Student: The target is a HIT domain-containing protein from Alphaproteobacteria.

Target sequence: MPFTSSINTMFELDGRLAADTVDIGRLNLCRILLMNDVRYAWLILVPTIPELNEITDLRRDDRIQLSDETNIAANILKILYNPLKINIGVLGNIVRQLHIHVVGRSECDPAWPGPVWGHSPPEPYSKDALEMRVREVRKHLDHGND

Starting minibinder sequence: MEIEYYSWEDFIEKLKTDPDYNQEIKEIIAEGWGIDVDSIVKLEILEESDKEVVLSQTMENGTIKLLQVDREEEQ

Co-folded model of the target and the binder:
Amino acid sequence: MPFTSSINTMFELDGRLAADTVDIGRLNLCRILLMNDVRYAWLILVPTIPELNEITDLRRDDRIQLSDETNIAANILKILYNPLKINIGVLGNIVRQLHIHVVGRSECDPAWPGPVWGHSPPEPYSKDALEMRVREVRKHLDHGND
Amino acid sequence: MEIEYYSWEDFIEKLKTDPDYNQEIKEIIAEGWGIDVDSIVKLEILEESDKEVVLSQTMENGTIKLLQVDREEEQ
Repeated sequence: MPFTSSINTMFELDGRLAADTVDIGRLNLCRILLMNDVRYAWLILVPTIPELNEITDLRRDDRIQLSDETNIAANILKILYNPLKINIGVLGNIVRQLHIHVVGRSECDPAWPGPVWGHSPPEPYSKDALEMRVREVRKHLDHGND
Repeated sequence: MEIEYYSWEDFIEKLKTDPDYNQEIKEIIAEGWGIDVDSIVKLEILEESDKEVVLSQTMENGTIKLLQVDREEEQ
């Protein structure tokens, strides 16, 4: 007799986020995505809570966890890329699903000193560069949980 | 919806490497949700272990669903 397993939906990611990003992995609350723009070290956190639009919709424990995981993402960028600053933003006017941007900034990046959001069209990674950056960030996910 | 397998490791390997098997799993999913199988553009293993696998299902409208399949434990 064969074994049998159920297939269950665990999470649905907004199609626009999915189109613009690549999945890196998961933390306890969030999926971590890489923004497909080679010009920036740009991570996106998406809490895996159905139909979540605003930080104010989270229970206190989840808000704390989100803050901790945002810090993990920021620390990963600091370790890997040594940015001059970290920018963090939550911008939901177009993509309503709650997602947190964490961006390592340098004086050489195209948008400096302004925000990256809305500045200019993205430059996608090559396949090899994308795989390399995903692998680099993924290696630090457990260290970032400290 | 449900899938059958004789070996967890073989199930994972075939899902990765056998396009006909991958299509078969898409068909099971589509039947279970009552959708057109052609609306499922891509089905990939995102994460795997000896206890579970997470699949990434890309739809033609751009939506991505993450699906979980837990390995059946022997009783």

All structures and binding effects here are computed, not measured.

Is predicted binding preserved, improved or reduced following the binder substitutions I3→V and E47→A?

Tutor: Reduced, so the starting design stays. I3 lies against the target's S5 and I7, while E47 forms salt bridges with its R26 and R31. The variant cannot be placed reliably, and either substitution could be responsible.

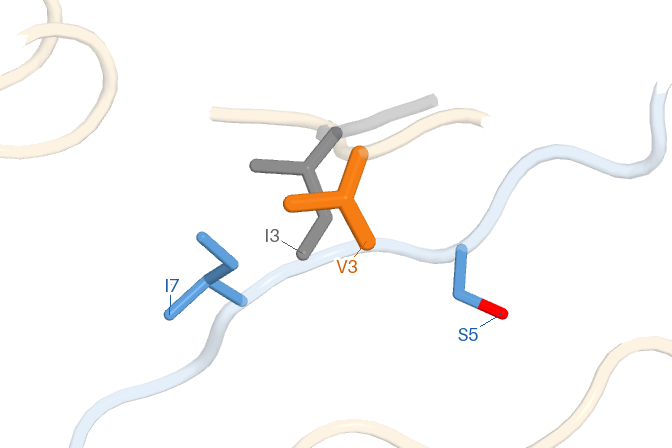
I3→V beside target S5 and I7, with the old side chain gray, the new one orange and target residues blue. In every panel, a dashed line is a polar contact in that particular model; the text counts only contacts that most of the models share.

Student: With Y5→W and L66→Q, is modelled binding stronger or weaker?

Tutor: Weaker, with no dependable pose. Y5 touches target F3 and hydrogen-bonds to S5; L66 meets target M10, F11 and R31. Tryptophan lacks the hydroxyl, and glutamine may suit the greasy M10 and F11 poorly.

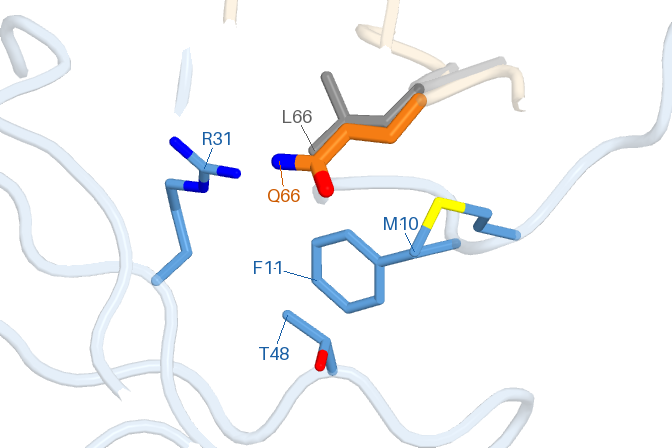
L66→Q beside target M10, F11, R31 and T48.

Student: Does Y5→R with G62→Y enhance predicted affinity?

Tutor: No, it is greatly diminished, and the placement is uncertain. Arginine removes the ring lying against target F3, while tyrosine adds bulk where glycine only grazes target G15 and A18.

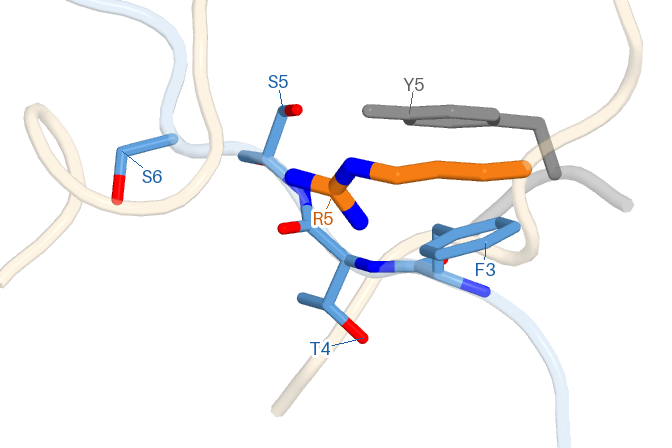
Y5→R, overlaid on the earlier pose, with target F3, T4, S5 and S6.

Student: Are E2→K and T63→G expected to give the target a stronger partner?

Tutor: Yes, a stronger one, and both carry forward. K2 still touches target T4, while G63 gives up target E12. Salt bridges from binder E47 to target R31 and binder E52 to target R26 also disappear, so the contacts offer no clear explanation.

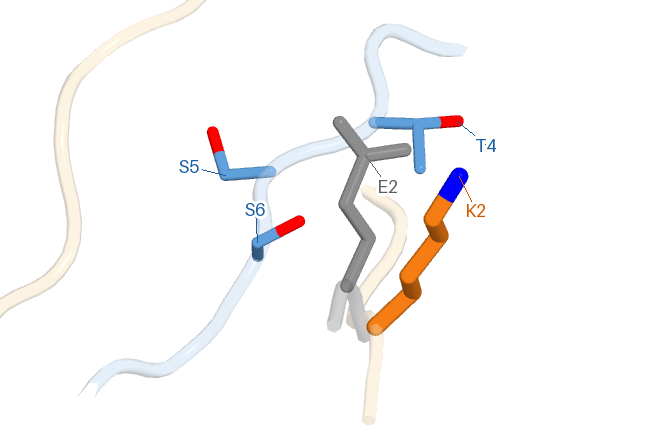
E2→K beside target T4, S5 and S6.

Student: Against this new best design so far, do I3→V and L66→Y preserve, improve or reduce computed binding?

Tutor: They preserve it, and neither is kept. V3 retains target S5 and I7. Y66 trades packing against target M10 and T48 for L13, D23 and R31, hydrogen-bonding to D23, but binder I64 loses contacts there.

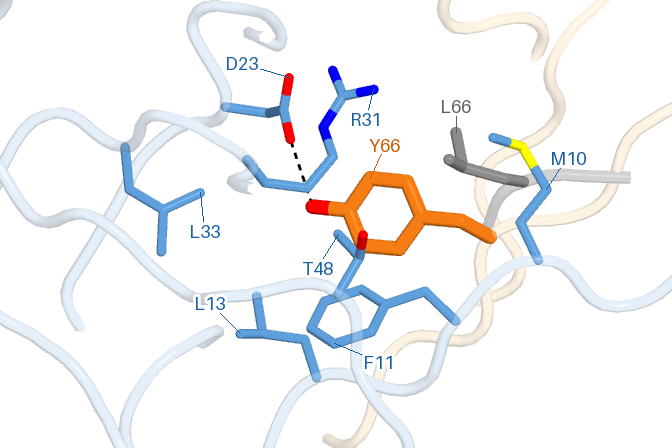
L66→Y among target M10, F11, L13, D23, R31, L33 and T48.

Student: Which word fits predicted binding with K2→R, L46→K and R71→F: stronger or weaker?

Tutor: Weaker by far, with no reliable pose. L46 rests against target R26, which might repel a lysine. But K2, on target T4, and R71, skimming target S5, change too.

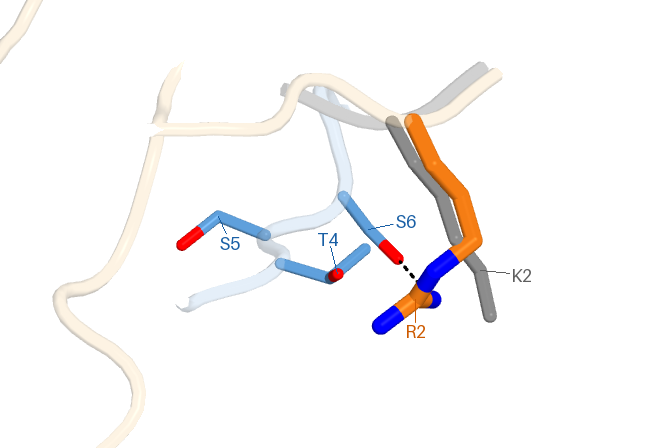
K2→R beside target T4, S5 and S6.

Student: Does the variant with I64→T and R71→Q show enhanced modelled affinity?

Tutor: No, sharply diminished. I64 sits against target L13, D23 and R31. Smaller, polar threonine may cover that patch poorly, though its own contacts are uncertain.

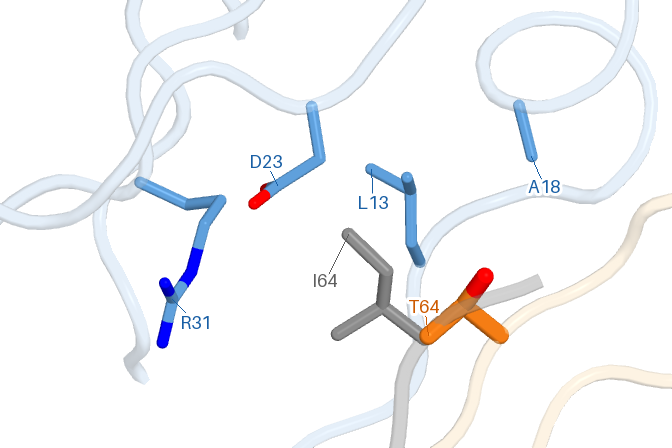
I64→T beside target L13, A18, D23 and R31.

Student: Do Y5→F, Q68→L and E74→I make a stronger predicted partner?

Tutor: No, a much weaker one. F5 keeps its packing but loses the hydrogen bond to target S5. L68 retains the backbone bond to target N8, and position 74 moves from target F3 to T4. The missing hydroxyl is one plausible cause.

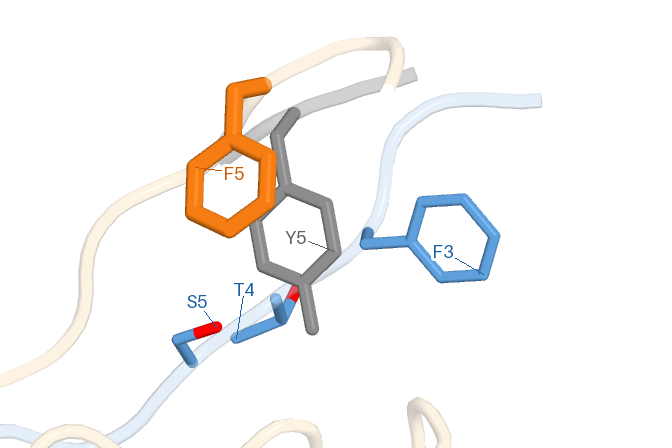
Y5→F beside target F3, T4 and S5.

Student: Is computed binding preserved, improved or reduced following Y5→F and I64→A?

Tutor: Heavily reduced, with no trustworthy placement. The variant removes both the hydroxyl near target S5 and most of the side chain covering target L13, so their effects cannot be separated.

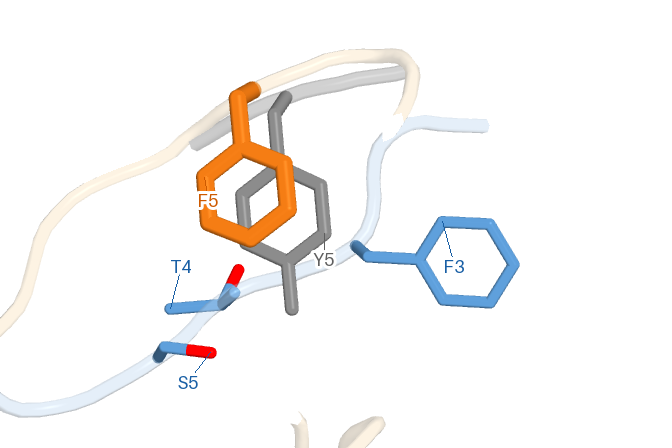
Y5→F, overlaid on the earlier pose, with target F3, T4 and S5.

Student: And Y5→F, Y6→D and I64→A together: stronger or weaker in the predictions?

Tutor: Far weaker than the best design so far, again without a settled pose. This additionally removes the binder ring that touches target M1 and P2.

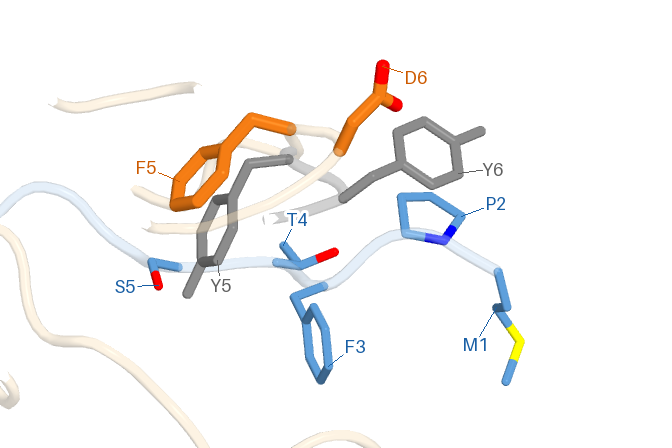
Y5→F and Y6→D, overlaid on the earlier pose, with target M1 through S5.

Student: Do I64→Y and K65→R enhance expected affinity?

Tutor: No, they diminish it. Y64 exchanges target D23 for F11 and hydrogen-bonds to target R31, while R65 adds a salt bridge to target E12, which lysine already touches. These added bonds leave the decline unexplained.

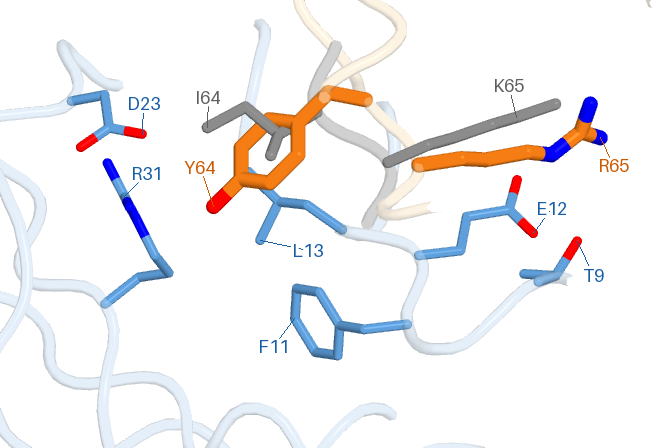
I64→Y and K65→R among target T9, F11, E12, L13, D23 and R31.

Student: Would I64→A with Q68→I give the target a stronger partner, as modelled?

Tutor: No, a far weaker one. A64 keeps the backbone bond to target L13 but loses all of isoleucine's packing, while I68 gains contact with target N8 and M10. This suggests that backbone pairing alone is insufficient at position 64.

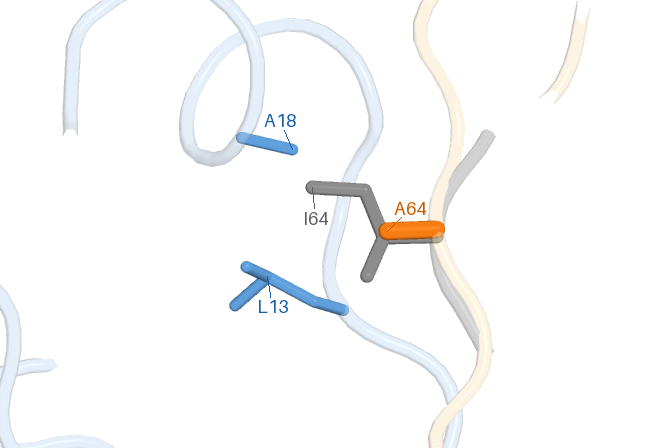
I64→A, with the old binder overlaid on the new pose, beside target L13 and A18.

Student: Do E4→T, G63→V and L66→Y preserve, improve or reduce predicted binding?

Tutor: They improve it, and all three carry forward. Position 4 moves from target P2 to T4, V63 reaches target E12, and Y66 again hydrogen-bonds to target D23 while lying against F11, L13 and R31. Since L66→Y also appears in a neutral variant, it cannot take sole credit.

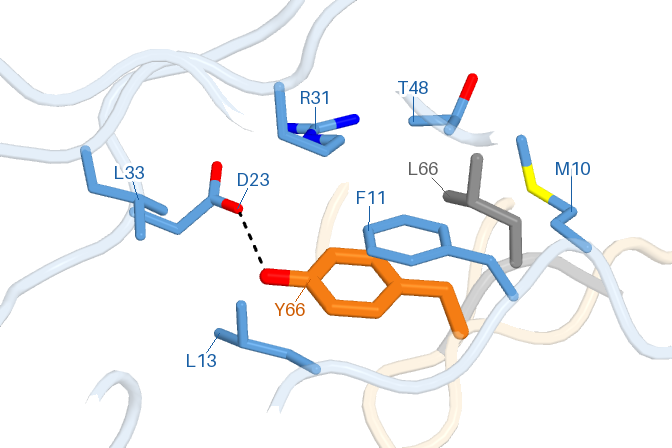
L66→Y among target M10, F11, L13, D23, R31, L33 and T48.

Student: From that design, is computed binding stronger or weaker with V63→L, Y66→V and Q68→F?

Tutor: Much weaker, and the pose is unresolved. Valine lacks tyrosine's reach and its hydroxyl for target D23. The other substitutions enlarge residues touching target E12 and M10, which may also matter.

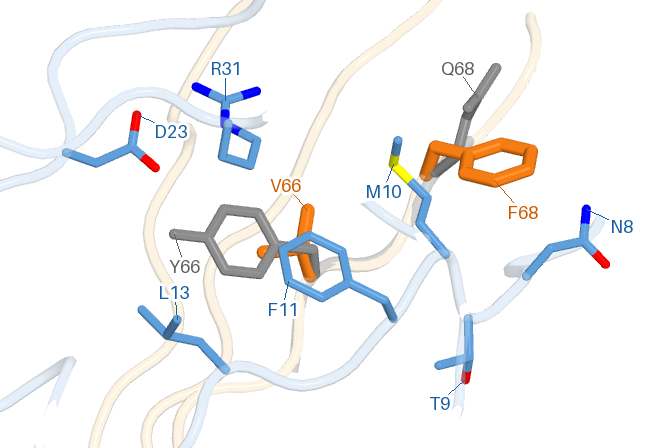
Y66→V and Q68→F, overlaid on the earlier pose, with target N8 through F11, L13, D23 and R31.

Student: Does Y5→Q with Y66→E enhance modelled affinity?

Tutor: No, it falls steeply. Q5 still hydrogen-bonds to target S5 but no longer nestles against it. E66 forms salt bridges with target R26 and R31, yet loses L13 and D23. Charge pairing apparently cannot make up for the two rings.

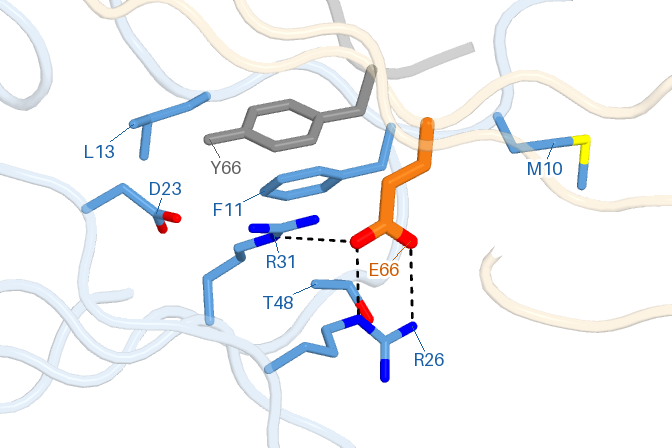
Y66→E among target M10, F11, L13, D23, R26, R31 and T48.

Student: Are K2→M, L67→H and Q68→W predicted to make a stronger partner?

Tutor: No, a weaker one. M2 extends to target S5 and S6, H67 adds a hydrogen bond to target T9, and W68 reaches target R26. Binder V54 loses target M10, but the contacts give no clear cause.

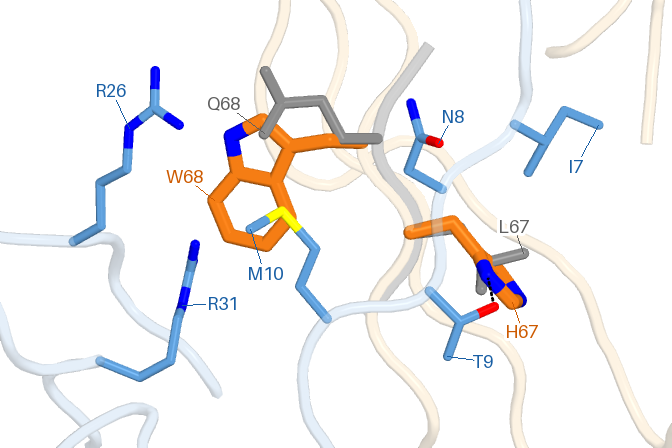
Q68→W and L67→H beside target I7 through M10, R26 and R31.

Student: Is expected binding preserved, improved or reduced following K2→R, L46→K and E72→Y?

Tutor: Greatly reduced, with no reliable placement. Beforehand, L46 touches target D23, while E72 meets target F3 and hydrogen-bonds to the target's T4 backbone. K2→R and L46→K again accompany a large drop, though neither is tested alone.

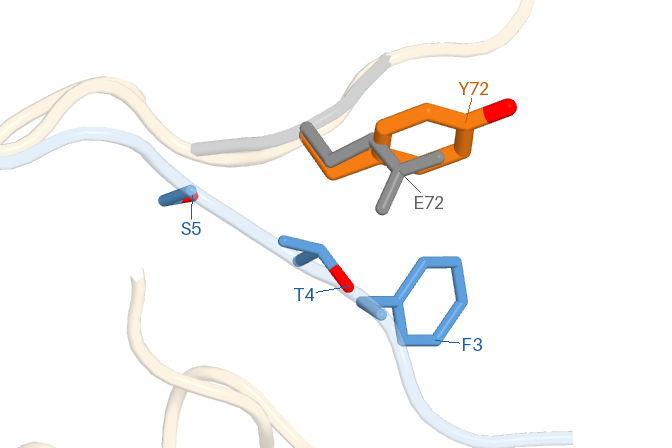
E72→Y, overlaid on the earlier pose, with target F3, T4 and S5.

Student: For I3→N, Q68→Y and E72→D, is modelled binding stronger or weaker?

Tutor: Far weaker, and the binder shifts. Y68 reaches target T9 and R26, but N3 and D72 make no lasting contact, and binder M1 loses target I7. Polar asparagine may suit that hydrophobic neighbour poorly, loosening the strand pairing.

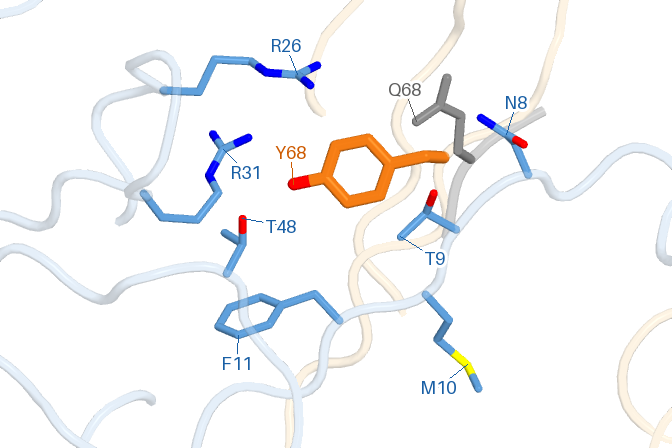
Q68→Y among target N8 through F11, R26, R31 and T48.

Student: Do I3→V and W33→Q enhance predicted affinity over the best design so far?

Tutor: Yes, greatly, and both are kept. V3 retains the backbone bond to target S5 and contact with I7, while losing its packing against S5. Position 33, in the binder's second helix, only brushes target T9 before and after. The contacts don't explain the gain, and I3→V also appears in weaker and neutral variants.

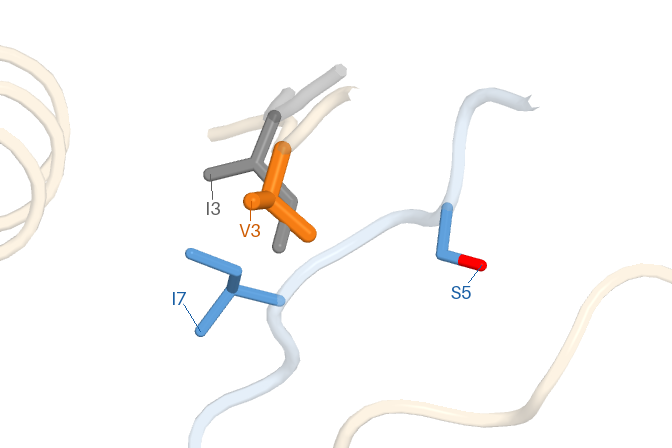
I3→V beside target S5 and I7.

Student: Which design comes out best overall?

Tutor: That one, with a confidently modelled interface and far better predicted binding than the start. It carries E2→K, I3→V, E4→T, W33→Q, T63→V and L66→Y.

Final sequence: MKVTYYSWEDFIEKLKTDPDYNQEIKEIIAEGQGIDVDSIVKLEILEESDKEVVLSQTMENGVIKYLQVDREEEQ

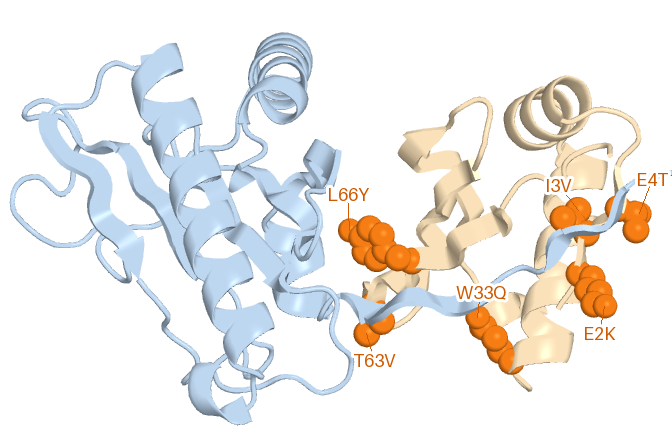
The final complex, with the target pale blue, the binder pale orange and side chains differing from the start as orange spheres.

Student: What does this target want from a binder?

Tutor: The predictions favor backbone pairing along the target's N-terminal stretch: binder positions 1, 3 and 5 with target I7, S5 and F3, and positions 64, 66 and 68 with the target from L13 back to N8.

On that framework, they favor valine or isoleucine at 3 against target I7, tyrosine at 5 offering both ring and hydroxyl, and isoleucine at 64. The best design adds tyrosine at 66, spanning target F11, L13 and D23, and retains glutamates at 47 and 52 facing the target's arginines.

They disfavor variants that replace binder Y5, I64 or E72, shrink Y66, put lysine at 46, or swap Q68 for a hydrophobic or aromatic residue. These are inferences from combined substitutions, which also show that extra contacts need not mean stronger predicted binding.